# Antibody mutations at a galectin surface

The target is a galectin from Sauria, possibly a single domain of it. Galectins are a family of sugar-binding proteins.

Target sequence: LSIFLSFFPYPILSCPIHLSYPIYCIIYLIIYQVTPFFQKFHINLKAGNNTAFHLNPRFDENTIVRNSNLNMRWGSEERHLPCGMPLLRGQPFTIWIQCEAHCFKVAVNGLHQFEYNHRIHNLLQINLLEVDGDITLANIQA

Starting antibody Fv: VH: QVQLQQSGADLVRPGASVKLSCTASGFTFSFSFYHWVKQRPEQGLEWIGRIIPIRGTTKYAPKFQDKATLTADTSSNTAYLQLSSLTSEDTAVYYCGRGFFLESWGQGTTLTVSS VL: DIVMTQSQKLMSTSVGDRVSITCKASQIINKELAWYQQKPGQSPKPLIYLASFRHTGVPDRFTGSGSGTDFTLTINNVQSDDLADYFCLQNKNTPYTFGAGTKLELK

Predicted complex (target, then binder):
């Protein structure tokens, strides 16, 4: 099932997703930043009230924070950027999130950036994509 | 920087099939869309379809659904366009393109179908 | 299928002029429109994506504008090197579709 979304300059976007069996999910996001007061945005992959994967670019900190919120508690942040900060203010970009058995792989603008090991085990519970922050979303493909 | 290298010009007879190739370098092959576009002088540019190599999933323009088959080989970083049951209407330049916005294009492959 | 109409088939201009090339979509495509330049014997060269963003290496005299159904490529301070065909493309819905092109020539 592929979901196409138009530009959404203001609201939080929530859309259902289905991880395929075997577990490979491609989330291709085309995001560009409108010149706003906000300094960050996030992409959440959710399983009920749990955030299995919180992907949080922070332009004001020049980093991308990755974490999970499980049972209403945030875990340890992952901030290492082996390839440096791939996102520039005012430039459109693409983000790929690929779900594999052991991790999520993240690519920006066609280049692999990092992995994030799964912190939940039942990946089929991951059924919701959220995008929030002061960004404009041109397309999502899952 | 992405480079797309297409296979060379081809001359084929009507009724045959041909397989055109497009090899990518400079980016991870699996993290993109690969498109094929047909160009004829009087018909302009026509989008044939696209493939997502990691999943092998395709979409085709309806006009090409029974003419074209798109495949990809991630081990060789190559996308393929197969055209079947060739006619003179298939004489054209064929381009491969990369990315959602077709932001990278190959040099084109000239196909001539002649009896 | 979404039909992309470039009503100007041929435009004549002079070096230094400002030229506007139009493209109209048969359905709302928001900003999912790109512009390409093509010279004889060459593959299309990307100019503009998302209606208004220049690709890397494209001179700032090329600007894109519009949203919804009506789009414009503007070339300021036209140079002789700008002699080419110009095509729009919508990528909102498959099949992706191109305009028929506008040929720009110098007087």
């Amino acid at each position: 099932l592929s979901i196409f979304l138009s530009f959404f300059p203001y609201p939080i976007l929530s859309c259902p997703i289905h991880l395929s069996y075997p577990i490979y999910c491609i989330i291709y996001l085309i995001i560009y930043q409108v010149t706003p007061f906000f300094q960050k945005f996030h992409i959440n992959l959710k399983a009920g009230n749990n955030t299995a994967f919180h992907l949080n670019p922070r332009f004001d900190e020049n980093t991308i924070v990755r974490n999970s919120n499980l049972n209403m508690r945030w875990g340890s942040e992952e901030r290492h950027l082996p390839c440096g900060m791939p996102l520039l203010r005012g430039q459109p970009f693409t983000i790929w999130i690929q779900c594999e058995a052991h991790c999520f792989k993240v690519a920006v603008n066609g280049l692999h950036q990092f992995e994030y090991n799964h912190r939940i085990h039942n990946l089929l519970q991951i059924n919701l994509l959220e995008v929030d922050g002061d960004i404009t979303l041109a397309n999502i493909q899952a | 920087q992405v480079q797309l290298q297409q296979s060379g010009a081809d001359l084929v007879r009507p009724g045959a099939s041909v397989k055109l190739s497009c090899t990518a370098s400079g980016f991870t092959f699996s993290f993109s869309f690969y498109h094929w576009v047909k160009q004829r002088p009087e018909q302009g540019l026509e989008w044939i379809g696209r493939i997502i190599p990691i999943r092998g999933t395709t979409k085709y323009a309806p006009k090409f659904q029974d003419k074209a088959t798109l495949t990809a080989d991630t081990s060789s970083n190559t996308a393929y366009l197969q055209l079947s049951s060739l006619t003179s209407e298939d004489t054209a330049v064929y381009y491969c393109g990369r990315g959602f916005f077709l932001e990278s294009w190959g040099q084109g492959t000239t196909l001539t179908v002649s009896s | 299928d979404i039909v992309m109409t470039q009503s100007q088939k041929l435009m004549s201009t002079s070096v230094g002029d400002r030229v506007s090339i139009t493209c109209k979509a048969s359905q709302i495509i928001n900003k999912e429109l790109a512009w390409y330049q093509q010279k004889p014997g060459q593959s299309p060269k990307p100019l503009i994506y998302l209606a208004s963003f220049r690709h890397t290496g494209v001179p700032d005299r090329f600007t894109g504008s519009g949203s919804g159904t009506d789009f414009t490529l503007t070339i300021n301070n036209v140079q002789s090197d700008d002699l080419a065909d110009y095509f729009c493309l919508q990528n909102k819905n498959t099949p992706y579709t191109f305009g028929a092109g506008t040929k720009l020539e110098l007087k």

The site lies mainly on β-strands, where Ile26, Tyr28, Ile30, Tyr32 and Trp96 form a largely hydrophobic surface, with Pro92 and Gly110 in nearby loops. Antibody residues carry H: for the heavy chain or L: for the light chain, and unprefixed residues are the target's. Numbering is sequential along each chain.

All structures and binding outcomes here come from computation, not measurement. Each trial modifies the best design so far, called the working design, and is compared with it.

1. Would H:Arg55Phe, L:Asn30Ser, L:Lys31Phe and L:Leu50Trp together impair recognition of the target? Yes, predicted recognition is far poorer. In the starting design, H:Arg55 in CDR-H2 rests against Ile26, while L:Asn30 and L:Lys31 in CDR-L1 meet Phe7. L:Leu50 in CDR-L2 touches Phe7, Tyr32 and Pro92. The variant has no reliable binding pose. Three new aromatic rings may crowd the interface, but no single mutation can be blamed. The starting design remains the working design.

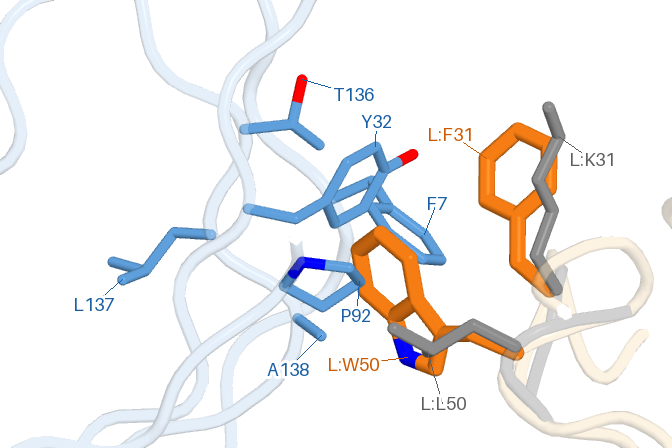
L:Leu50Trp and L:Lys31Phe are laid onto the starting pose near Phe7, Tyr32, Pro92 and Ala138, with old side chains gray, new ones orange and target residues blue. Each close-up shows one of several predicted models, with close polar atoms joined by dashes; the discussion ignores those that don't recur across predictions.

2. Does the H:Ile54Val variant gain or lose affinity? It gains predicted affinity. This CDR-H2 residue lies against Ile26 both before and after, and elsewhere L:Lys31 loses contact with Phe7. Valine keeps isoleucine's branched, hydrophobic character with one carbon fewer, so it may fit more easily, though the contacts do not explain the gain. H:Val54 joins the working design.

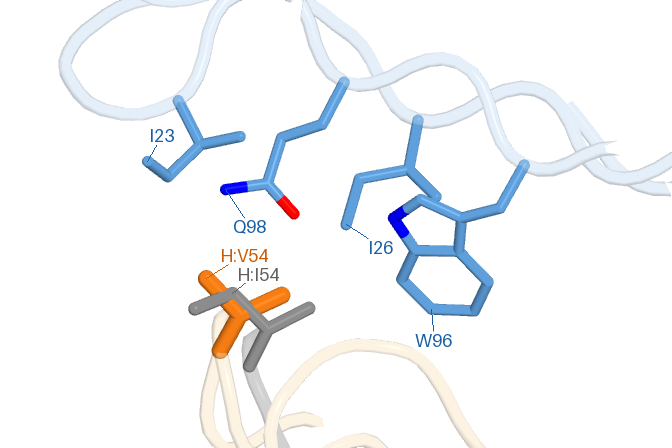
H:Ile54Val is shown with Ile23, Ile26, Trp96 and Gln98.

3. Is H:Ile52Leu a mutation you would regret ordering? Probably, since predicted binding is much worse. H:Ile52 in CDR-H2 only grazes Ile26 and Trp96 in the working design, yet with leucine the complex cannot be modelled with confidence. The two side chains are the same size but branch at different carbons. Isoleucine's branch next to the backbone may help shape the loop, which would matter even with so little direct contact. H:Ile52 stays.

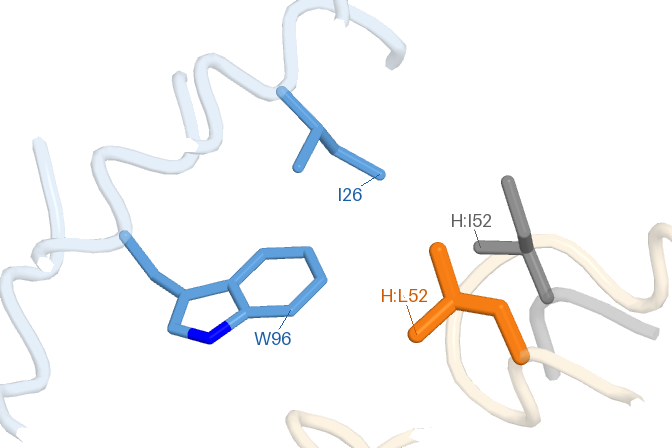
H:Ile52Leu is shown with Ile26 and Trp96.

4. Do H:Thr28Leu, H:Arg55Phe, H:Phe101Val and L:Lys92Leu give better affinity than the working design has? No, predicted affinity is far poorer. Beforehand, H:Thr28 brushes Gly110 and His112, and L:Lys92 brushes Phe4. The firmer contacts are H:Arg55 on Ile26 and H:Phe101, in CDR-H3, on Ile30. No dependable pose emerges afterward. Shrinking H:Phe101 could leave a gap, and H:Arg55Phe recurs from trial 1, but neither is tested alone. The set is dropped.

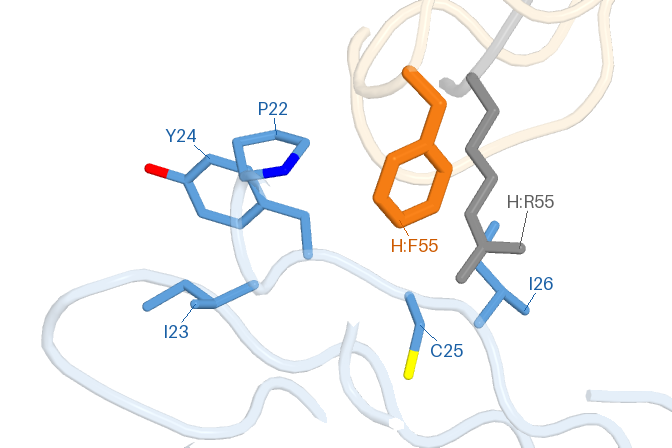
H:Arg55Phe is shown beside the target stretch from Pro22 to Ile26.

5. Would L:Glu32Leu impair recognition of the target? No, recognition is predicted to improve. The glutamate in CDR-L1 hydrogen-bonds to Asn139, whereas leucine packs against that same residue. Elsewhere, L:Lys92 settles onto Phe4 and H:Phe31 loses contact with Gln98. Burying a charge means stripping away its water, a cost that one hydrogen bond may not repay, so a nonpolar side chain plausibly suits this spot better. L:Leu32 is carried forward.

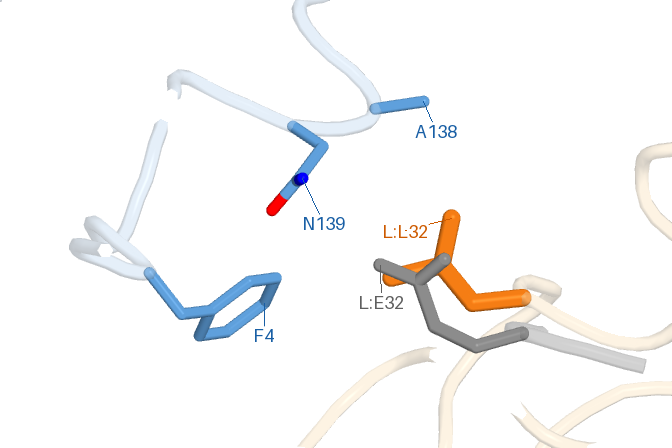
L:Glu32Leu is shown with Phe4, Ala138 and Asn139.

6. Does L:Leu50Trp on its own gain or lose affinity? It loses a great deal of predicted affinity. Leucine sits against Tyr32, Pro92 and Ala138. Tryptophan keeps those partners and adds Ile30, and L:Phe53 gains Tyr32. However, H:Phe101 loses Ile30 and H:Val54 loses Gln98. The large ring seems to take H:Phe101's place and disturb the heavy chain's fit, so a residue can gain contacts at the expense of the whole interface. L:Leu50 is kept.

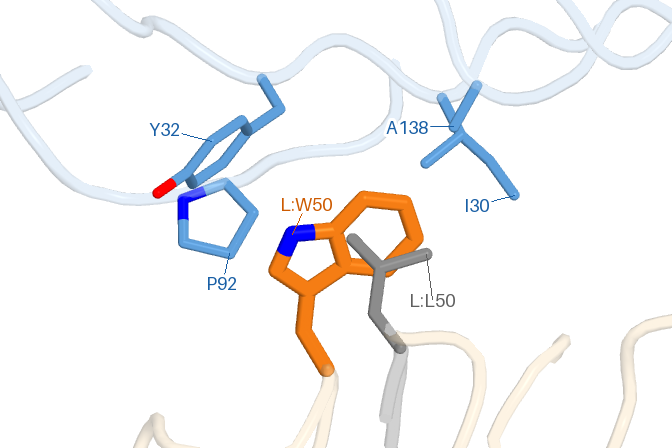
L:Leu50Trp is shown with Ile30, Tyr32, Pro92 and Ala138.

7. Would you regret ordering H:Phe33Met? Not really, as predicted binding is about the same. The phenylalanine in CDR-H1 contacts both Tyr28 and Trp96. Methionine keeps only Tyr28, and L:Lys92 comes away from Phe4. A flexible hydrophobic chain can apparently stand in for the ring here. With nothing gained, the working design retains H:Phe33.

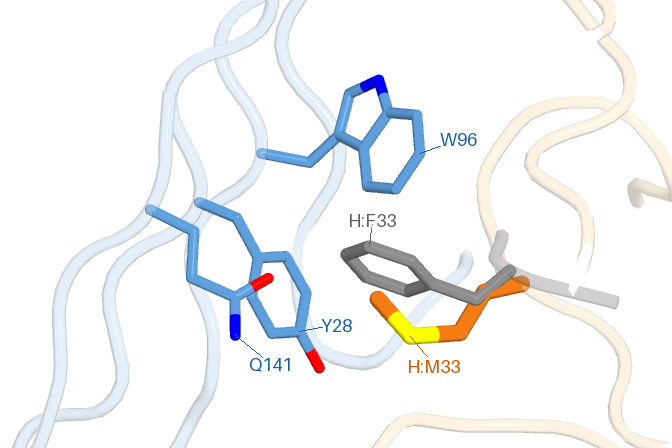
H:Phe33Met is shown with Tyr28, Trp96 and Gln141.

8. Do H:Thr28Asp, H:Leu102Ile, L:Lys31Ile and L:Phe53Tyr together give better affinity? Yes, predicted affinity is better. The clearest contact change is at L:31, where lysine only skims Tyr32 but isoleucine packs on Tyr32 and Ala138. L:Tyr53 lies on Pro92 as phenylalanine did. H:Asp28 remains marginal, near Gly110 and His112, and neither residue at H:102 holds a steady target contact. Meanwhile, L:Leu50 trades Tyr32 for Ile30, and L:Lys92 loses Phe4. Swapping a charge for hydrophobic packing at L:31 is a plausible source of the gain, though the credit cannot be divided. All four mutations enter the working design.

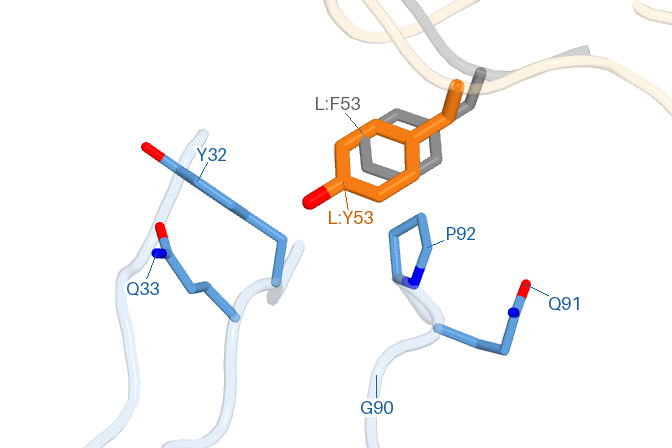
L:Phe53Tyr is shown with Tyr32, Gln33, Gly90, Gln91 and Pro92.

9. Would H:Ile52Leu, L:Ile31Phe, L:Leu32Met and L:Leu50Ile impair recognition? Yes, predicted recognition falls sharply. All four original residues make packing contacts: H:Ile52 with Trp96, L:Ile31 with Tyr32 and Ala138, L:Leu32 with Ala138 and Asn139, and L:Leu50 with Ile30 and Pro92. The replacements are hydrophobic too, yet they yield no trustworthy pose. H:Ile52Leu was damaging alone in trial 3 and could account for this, so little can be concluded about the other three. None is kept.

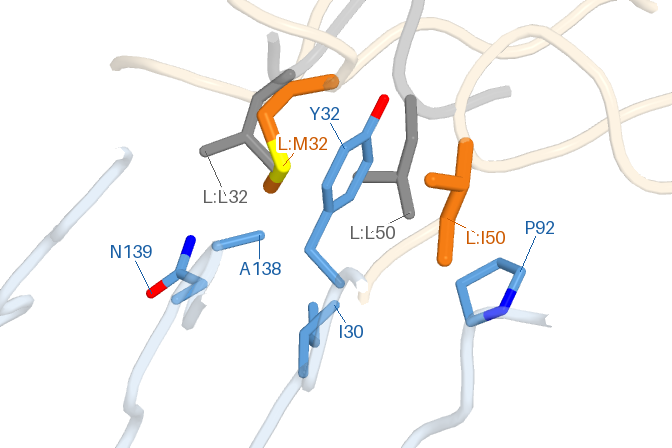
L:Leu50Ile and L:Leu32Met are shown with Ile30, Tyr32, Pro92, Ala138 and Asn139.

10. Does the H:Phe31Trp variant gain or lose affinity? It loses predicted affinity. H:Phe31 in CDR-H1 nestles among Trp96, Lys105, Ala107 and His112. Tryptophan keeps all of them and also reaches Gly110, so lost contacts do not explain the decline. Perhaps phenylalanine already fills the space and the larger ring fits with some strain. H:Phe31 remains.

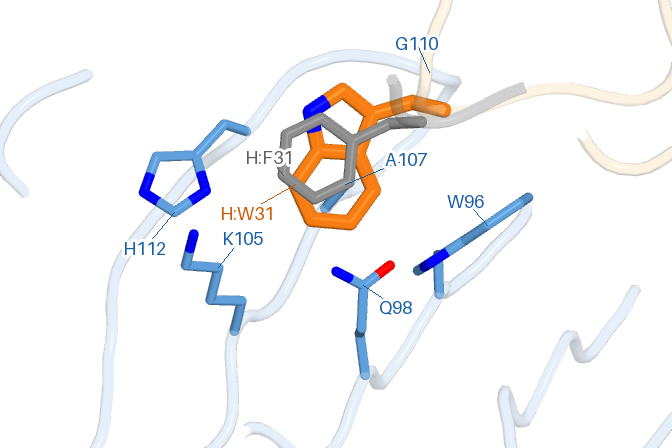
H:Phe31Trp is shown with Trp96, Lys105, Ala107, Gly110 and His112.

11. Are H:Thr57Asn, L:Ile31Tyr, L:Asn91Glu and L:Pro95Val a set you would regret ordering? Probably, because predicted binding gets worse. Tyrosine at L:31 keeps Tyr32 but exchanges Ala138 for Phe7. In CDR-L3, L:Asn91 lightly touches Asn139, while glutamate finds no lasting partner on the target. H:57 and L:95 make no consistent target contact before or after, although removing a proline could loosen CDR-L3. Either that or the altered packing at L:31 might contribute. The working design is unchanged.

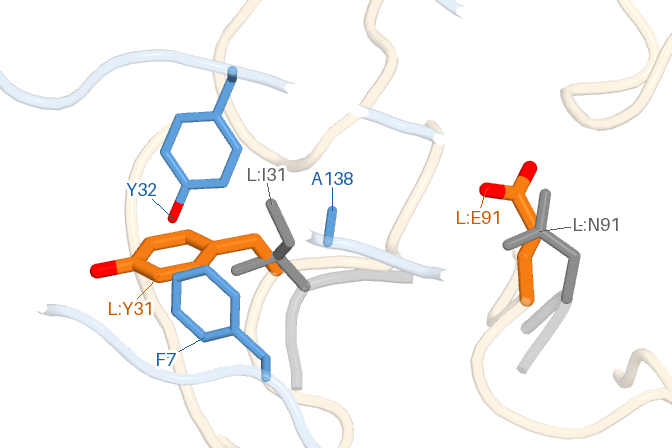
L:Ile31Tyr and L:Asn91Glu are shown with Phe7, Tyr32 and Ala138.

12. Do H:Ser30Leu, H:Val54Ile, L:Asn30Gln and L:Leu32Asp give better affinity? No, predicted affinity is much poorer. Aspartate at L:32 gives up leucine's packing on Ala138 and Asn139. H:Ile54 keeps Gln98 and adds Ile26, but its neighbor H:Arg55 loses both its packing on Tyr24 and its hydrogen bond to that residue's backbone. L:Leu50 also loses Ile30. H:Leu30 lacks serine's faint contact with Trp96 and Gln98, and L:30 has no steady contact either way. Restoring an acid at L:32 and isoleucine at H:54 runs against trials 5 and 2, making these the likeliest causes. The variant is discarded.

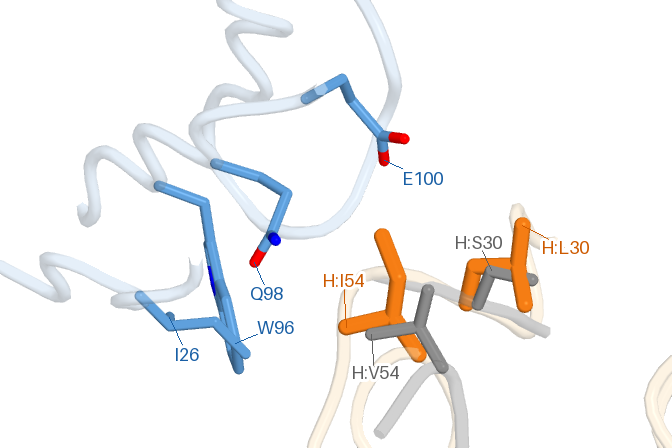
H:Val54Ile and H:Ser30Leu are shown with Ile26, Trp96, Gln98 and Glu100.

13. Would H:Asp28Asn, H:Val54Asp, H:Arg55Tyr and L:Tyr53Asp impair recognition? Yes, severely, according to the prediction. H:Asp28 is peripheral, but H:Val54 packs on Gln98 and L:Tyr53 on Pro92. H:Arg55 lies along Tyr24 and Ile26 while hydrogen-bonding to the Tyr24 backbone. The variant has no convincing pose. Putting acids at two packing positions and removing the arginine could each do harm, and their effects cannot be separated. None is adopted.

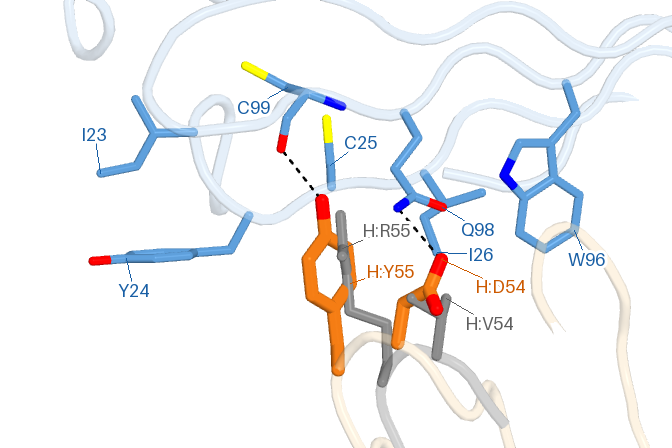
H:Arg55Tyr and H:Val54Asp are shown with Tyr24, Ile26, Trp96 and Gln98.

14. Does a variant with H:Ser32Arg, H:Val54Ile, H:Arg55Glu and L:Ile31Trp gain or lose affinity? It loses heavily in predicted affinity. Its pose is too uncertain to show new contacts, so only the old ones offer clues. Long, charged arginine replaces a small serine at the edge of Trp96, and bulky tryptophan replaces the isoleucine on Tyr32 and Ala138. H:54 grows again beside Gln98. Glutamate at H:55 reverses the charge and cannot donate arginine's hydrogen bond to the Tyr24 backbone. Any of these may contribute, and the working design stands.

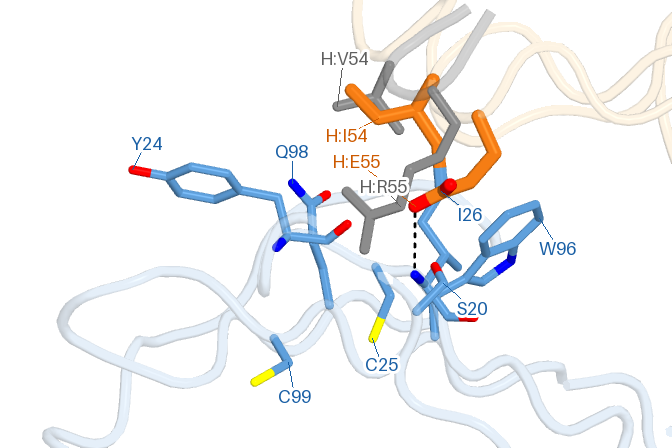
H:Arg55Glu and H:Val54Ile are shown with Tyr24, Ile26, Trp96 and Gln98.

The best design overall is the one from trial 8. It carries H:Thr28Asp, H:Ile54Val, H:Leu102Ile, L:Lys31Ile, L:Glu32Leu and L:Phe53Tyr. It is predicted to bind far better than the starting design, and its interface is modelled with confidence.

Final sequence: VH: QVQLQQSGADLVRPGASVKLSCTASGFDFSFSFYHWVKQRPEQGLEWIGRIIPVRGTTKYAPKFQDKATLTADTSSNTAYLQLSSLTSEDTAVYYCGRGFFIESWGQGTTLTVSS VL: DIVMTQSQKLMSTSVGDRVSITCKASQIINILLAWYQQKPGQSPKPLIYLASYRHTGVPDRFTGSGSGTDFTLTINNVQSDDLADYFCLQNKNTPYTFGAGTKLELK

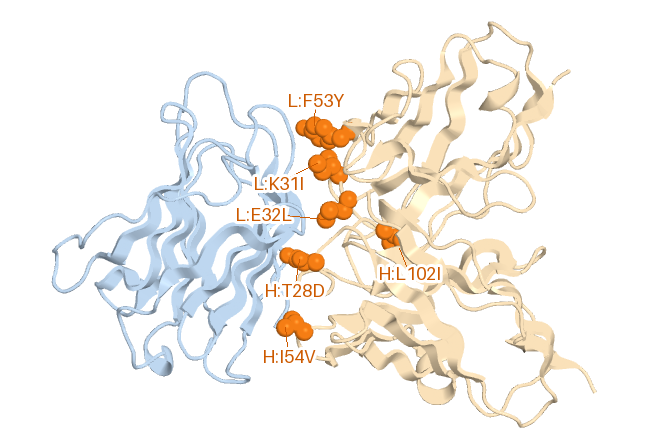
The whole final complex is shown with the target pale blue, the binder pale orange and the side chains that differ from the start as orange spheres.

Against this target, the predictions favor a mostly hydrophobic binding surface with closely fitted side chains. On the heavy chain, H:Phe31, H:Phe33 and H:Ile52 surround Trp96, H:Phe100 and H:Phe101 cover Tyr28, Ile30 and Thr94 between them, and H:Phe27 meets Leu111. Methionine is tolerated at H:33, and valine is preferred to isoleucine at H:54. H:Arg55 and H:Arg98 add hydrogen bonds to the backbone at Tyr24 and Gly110, respectively. H:Arg55 looks worth keeping, since every variant lacking it fares far worse, although all of them carry other mutations.

On the light chain, the predictions favor medium-sized aliphatic residues: leucine at L:32 against Ala138 and Asn139, leucine at L:50 against Ile30 and Pro92, and, less certainly, isoleucine at L:31 against Tyr32 and Ala138. The rings of L:Tyr49 and L:Tyr53 also rest on Pro92.

The predictions argue against tryptophan at H:31 or L:50, leucine at H:52 and an acid at L:32. Aromatic residues at L:31 also look unpromising, though they appear only in combinations. Throughout, fit seems to count for more than added bulk.